Side-chain swaps in a minibinder against a MarR-family regulator

Target, a MarR-family DNA-binding transcriptional regulator from Actinomycetota (possibly one domain of it): MMSEKLTTVSAELPQPDANLGYLFRLANQRFRALLDEALEDLEMSAQEYGILSVFETRPELSTSELARISQVTRQTMHTSILGLEAAGLLERRARNPRVVLVRPTERGRRCLELATSRVRTAERAALVGLSHEDEQTVRAWLANVAAIAPSRDDATRRRQDAP

Starting binder, 88 residues: MSEELTEEQKDVIEIRMARKLARQLRPLEDLTPEERAEVVEFYLENGYEYIDFGFDDPAEEEYAREAYRRIAEEVLEKIFEDIARRRQ

The site combined nonpolar target residues (L42, A86, A87, C111, L114) with acidic E43 and E48 and basic R107, R110 and R118. The starting binder met it mainly through helix 1, with support from helix 3. All structures and outcomes were computed, and none was tested experimentally. Each design was built on and compared with the reference, the best binder up to that point.

Design 1 paired D11->N with E14->R in binder helix 1, and predicted affinity decreased sharply. D11 had formed a salt bridge with target R110, while E14 grazed target R107. The variant could not be placed reliably, but removing two negative charges and adding a positive one beside these arginines was plausibly unfavorable.

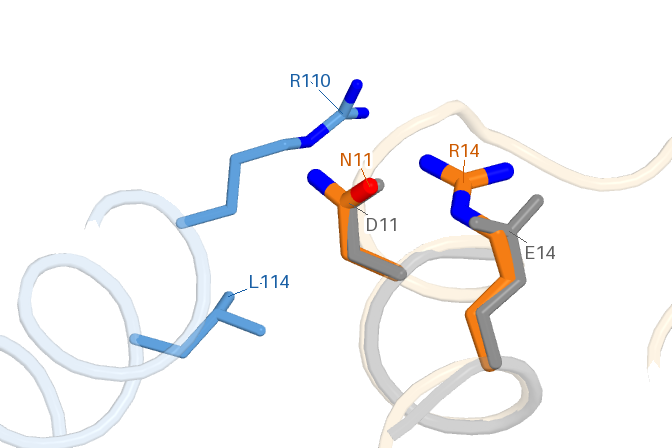
D11->N and E14->R overlaid on the earlier pose near target R110 and L114, with old side chains gray, new ones orange and target residues blue. Each close-up shows one of several predicted models, with close polar atoms joined by dashes; a bond that most other predictions lack is treated as absent in the text.

Design 2, with R16->K in helix 1 and I71->K in helix 3, gave a large decrease in predicted affinity. Binder R16 had only brushed target D41 and E43, and I71 had rested against target R107. No dependable pose emerged, although a lysine at 71 may have been repelled by that arginine.

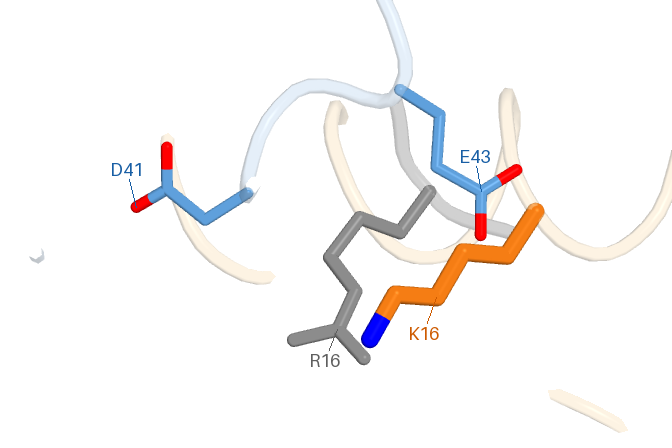
R16->K with target D41 and E43.

In design 3, A22->W and I71->Y decreased predicted affinity. Binder A22 had sat against target A86 and A87, and I71 against target R107. Two large rings may have been hard to accommodate, but the binding geometry was too uncertain to tell.

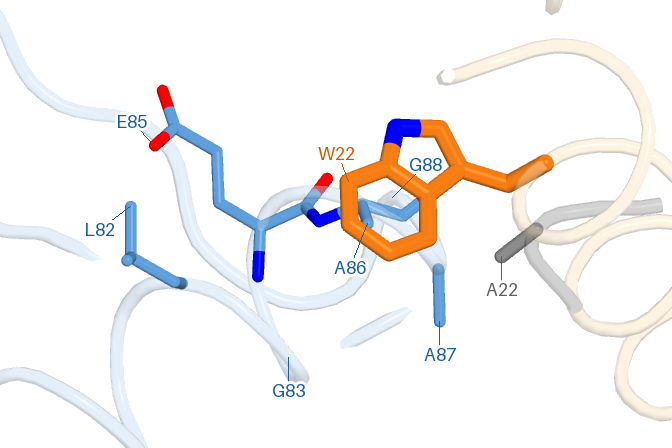
A22->W overlaid on the earlier pose, with target L82, G83 and E85 to G88.

Design 4 introduced R16->H and R19->H, and predicted affinity fell. Binder R19 had lain along target E43, hydrogen-bonded to its backbone and formed a salt bridge with target E48, whereas R16 contributed little contact. Short, mostly neutral histidines probably could not replace those interactions, though the model settled on no pose.

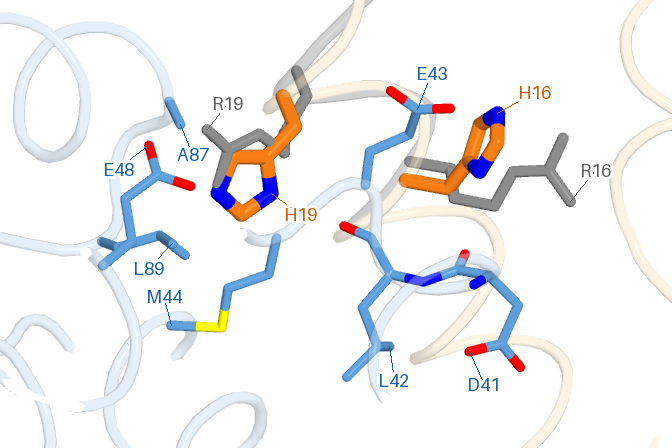
R19->H and R16->H near target D41 to M44, E48 and A87.

With V12->N and E74->I, design 5 lost much predicted affinity. The swaps put a polar amide where binder V12 had met target L42, and removed the helix 3 carboxylate that paired with target R107. Either could have mattered, and the new contacts were unresolved.

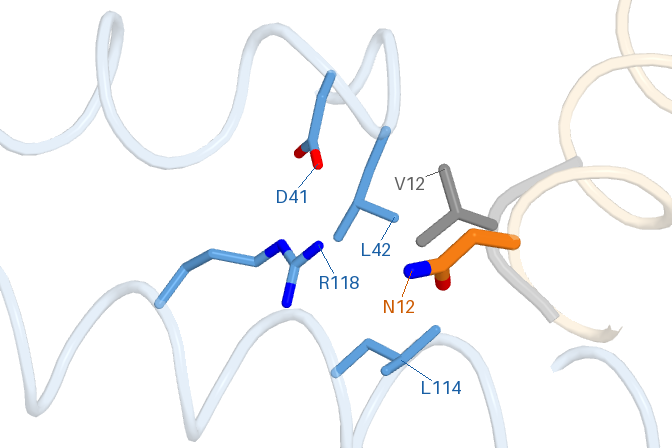
V12->N overlaid on the earlier pose, with target D41, L42, L114 and R118.

Design 6 combined E4->K with R19->M, and predicted affinity increased greatly. Binder position 4, in a loop, had no stable target contact before or after. M19 gave up the arginine's hydrogen bond and salt bridge, stayed against target E43, and reached target M44, L84 and A87. A flexible, nonpolar side chain seemed to suit this largely hydrophobic patch, although the two swaps were never separated. Binder I15 also gained contact with target L42 and R107, and binder R16 with target E43. Meanwhile, binder E8 lost its salt bridge to target R118, and binder A18 and I71 eased away from target R107. This design became the reference, carrying both swaps forward.

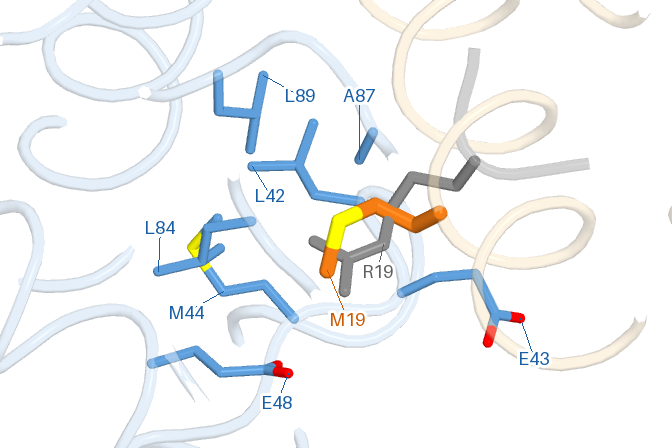
R19->M among target L42, E43, M44, E48, L84, A87 and L89.

For design 7, D11->Y and E74->K brought a steep decrease in predicted affinity. Binder Y11 lay across target R107, R110, C111 and L114 and hydrogen-bonded to the R107 backbone, while K74 made no lasting contact. The salt bridges to target R110 and R107 were both gone. Binder R26 gained target T79, but binder V12 lost target L114, and binder I15 lost target R107 and C111. The ring's broad contact apparently did not compensate for the missing charge pairs and disturbed neighbors.

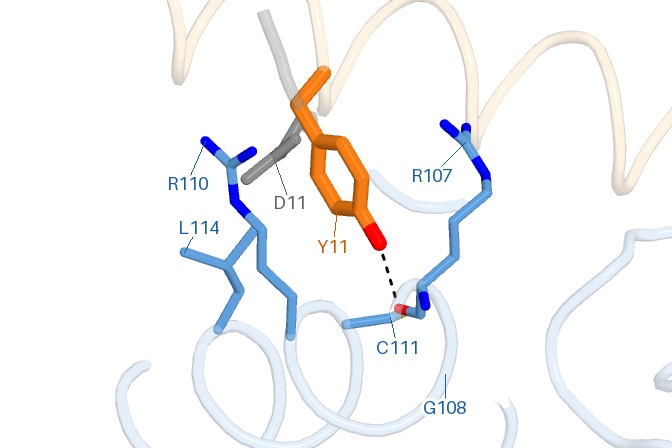
D11->Y with target R107, G108, R110, C111 and L114.

Design 8 carried R16->K and K20->E in helix 1, and its predicted affinity decreased. In the reference, binder R16 hydrogen-bonded to the backbone of target E40 and D41 and formed a salt bridge with target E43. K16 merely touched E43. Binder E20 also placed a negative charge near that glutamate, where K20 had rested, so lost bonds and repulsion may both have contributed.

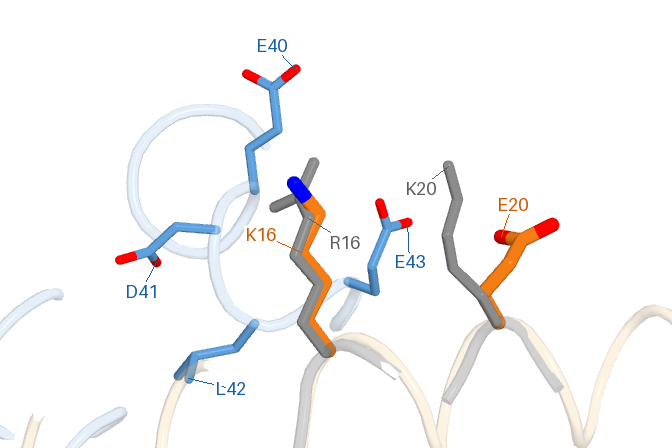
R16->K and K20->E beside target E40 to E43.

A18->W and V75->T, in design 9, reduced predicted affinity substantially. Binder A18 had contacted target A87, and V75 in helix 3 had contacted target A86. Bulk at one position or polarity at the other may have spoiled the close fit to these alanines, but no trustworthy pose was available to show it.

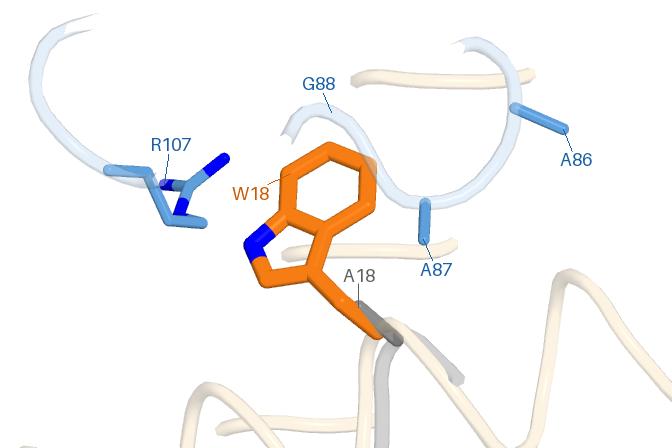
A18->W with target A86, A87, G88 and R107.

Design 10 made two helix 3 swaps, I71->F and I79->V, and predicted affinity dropped sharply. Both before and after, binder position 71 only skimmed target R107, and position 79 only skimmed target A86. The contacts did not explain the loss.

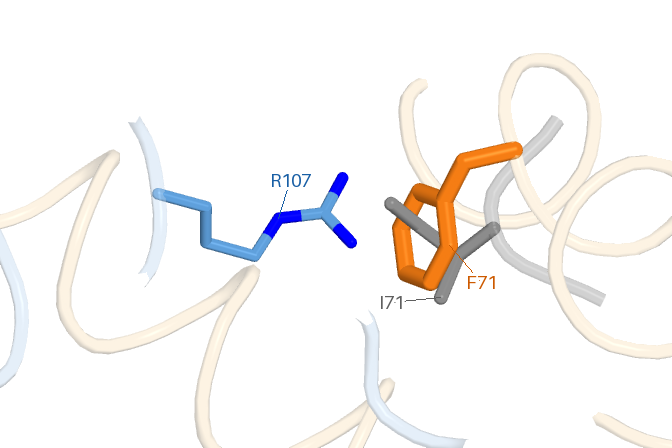
I71->F beside target R107.

In design 11, V12->E together with A72->L decreased predicted affinity. Binder V12 had touched target L42 and L114. E12 kept L114 and formed a salt bridge with target R118, but it lost L42 and approached the like charge of target D41. Binder I15 lost L42 as well, while position 72 in helix 3 had no stable target contact with either residue. The new charge pair seemed a poor exchange for the hydrophobic contact.

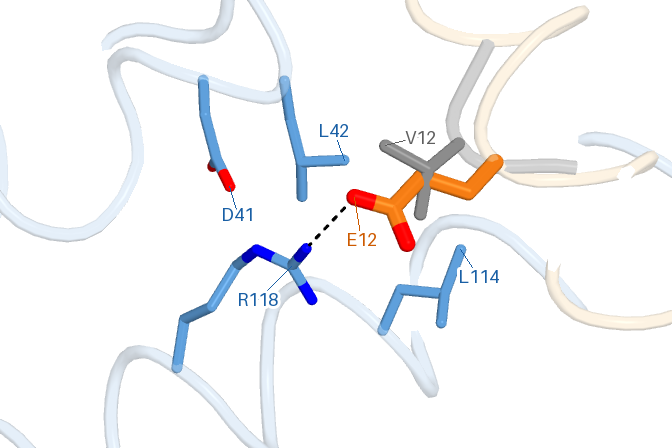
V12->E with target D41, L42, L114 and R118.

Design 12, bearing A22->R and K78->I, left predicted affinity essentially unchanged. Binder R22 traded target A87 for G83, kept A86 and formed a salt bridge with target E48. In helix 3, I78 added target E85 to the lysine's contact with A86, and binder R16 gained a salt bridge with target E40. These additions brought no net benefit, and the reference was retained.

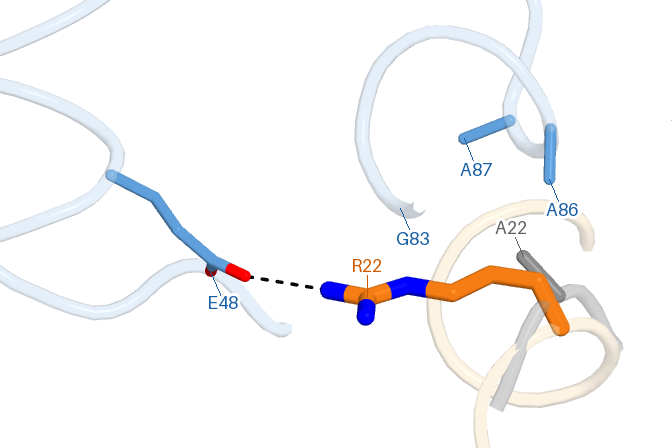
A22->R with target E48, G83, A86 and A87.

Design 13 joined V12->E to D82->E, and the decrease in predicted affinity was large. Binder V12 had met the two target leucines, while binder D82 in helix 3 had paired with target R92 near the like-charged target E85. The loss exceeded that of design 11, which shared V12->E, hinting at a further cost from the longer acid at 82. The pose was too uncertain to reveal a cause.

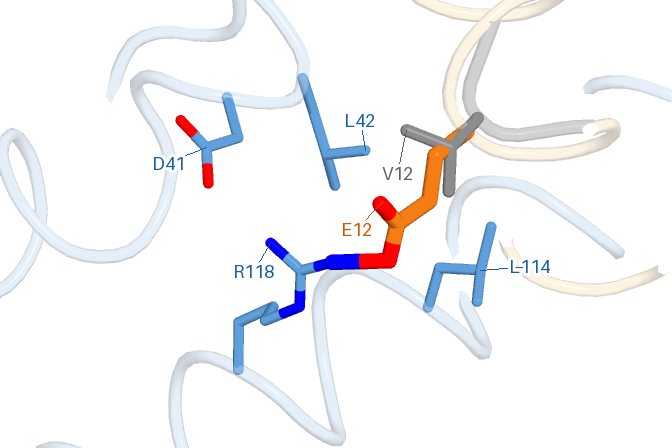
V12->E alongside target D41, L42, L114 and R118.

Design 14 carried E29->Y and K78->N, and predicted affinity increased. Binder E29 in helix 1 had made no persistent contact, whereas Y29 lay against target L82. Binder N78 kept the lysine's contact with target A86 and added hydrogen bonds to the backbone of target E85 and A86. An aromatic ring on a leucine and an amide on the backbone were both plausible gains, though neither was tested alone. The salt bridge between binder D82 and target R92 was lost, suggesting that it was dispensable. Both swaps were kept in the new reference.

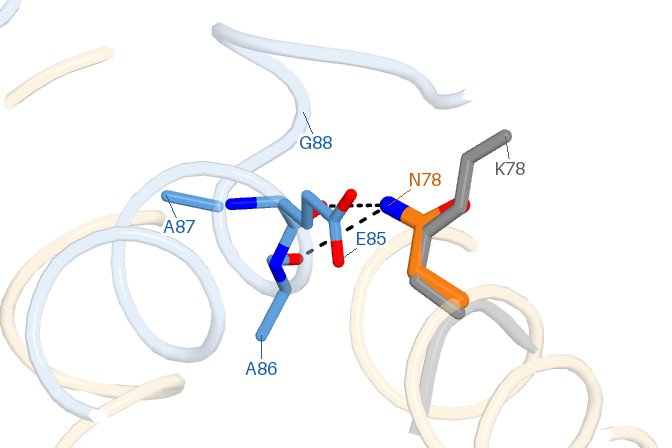
K78->N with target E85, A86, A87 and G88.

In design 15, E8->Y and A18->Q caused a large fall in predicted affinity. Binder E8 had leaned on target L114, and A18 on target A87. The variant's placement was unreliable, but as in design 9, a larger residue at 18 accompanied a heavy loss, consistent with limited room there.

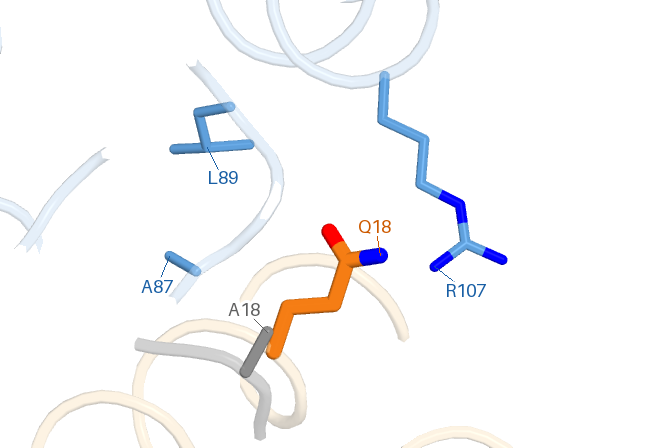
A18->Q with target A87, L89 and R107.

Design 16 combined V12->H with R26->T in helix 1, and predicted affinity decreased. Binder H12 touched target D41 and L42 and hydrogen-bonded to the D41 backbone, but lost the valine's contact with target L114. T26 lacked even the glancing contacts of R26 with target T79 and G83. Binder M19 gained target L89, while binder I15 lost target L42 and binder R16 lost target E43. As with glutamate, a larger polar residue at 12 may have unsettled the neighboring fit.

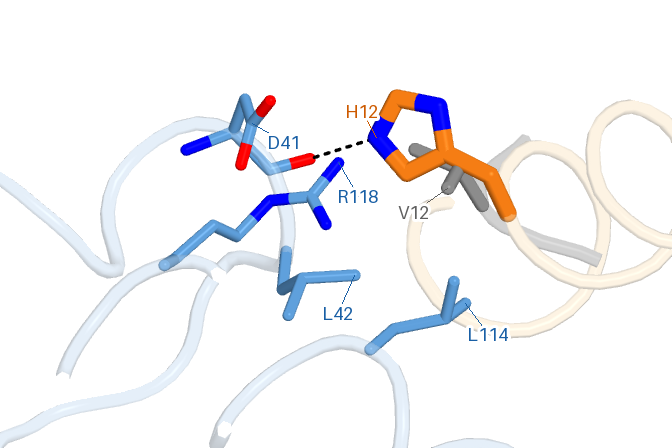
V12->H with target D41, L42, L114 and R118.

Design 14 was the best overall. It carried E4->K, R19->M, E29->Y and K78->N, with a confidently modelled interface and a predicted affinity far above that of the starting binder.

Final binder: MSEKLTEEQKDVIEIRMAMKLARQLRPLYDLTPEERAEVVEFYLENGYEYIDFGFDDPAEEEYAREAYRRIAEEVLENIFEDIARRRQ

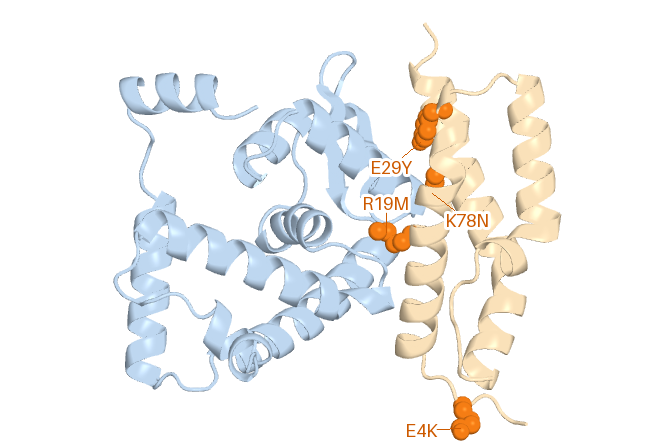
The final complex, with the target pale blue, the binder pale orange and side chains that differ from the start as orange spheres.

Because every design changed two residues, the preferences at single positions remained inferences. The predictions favored a nonpolar strip along binder helix 1: V12 against target L42 and L114, I15 against target L42 and C111, a small A18 against target A87, and a flexible M19 against target M44, L84 and A87. Binder A22 fitted target A86 and A87, although arginine was tolerated there alongside I78. Beyond this strip, the favored design had an aromatic residue at 29 for target L82, an amide at 78 for the backbone of target E85 and A86, and aliphatic V75 and I79 against A86.

Around these contacts, the predictions favored complementary charges: acids at binder 11, 14 and 74 facing target R110 and R107, and basic R16, K20 and R23 facing target E43, with R23 also reaching target E48. They disfavored designs that removed those acids, placed an acid at 20, put polar residues at 12, enlarged A18, or replaced R16 or I71. An added salt bridge or hydrogen bond did not raise predicted affinity when it came with the loss of hydrophobic contacts around binder V12 and I15.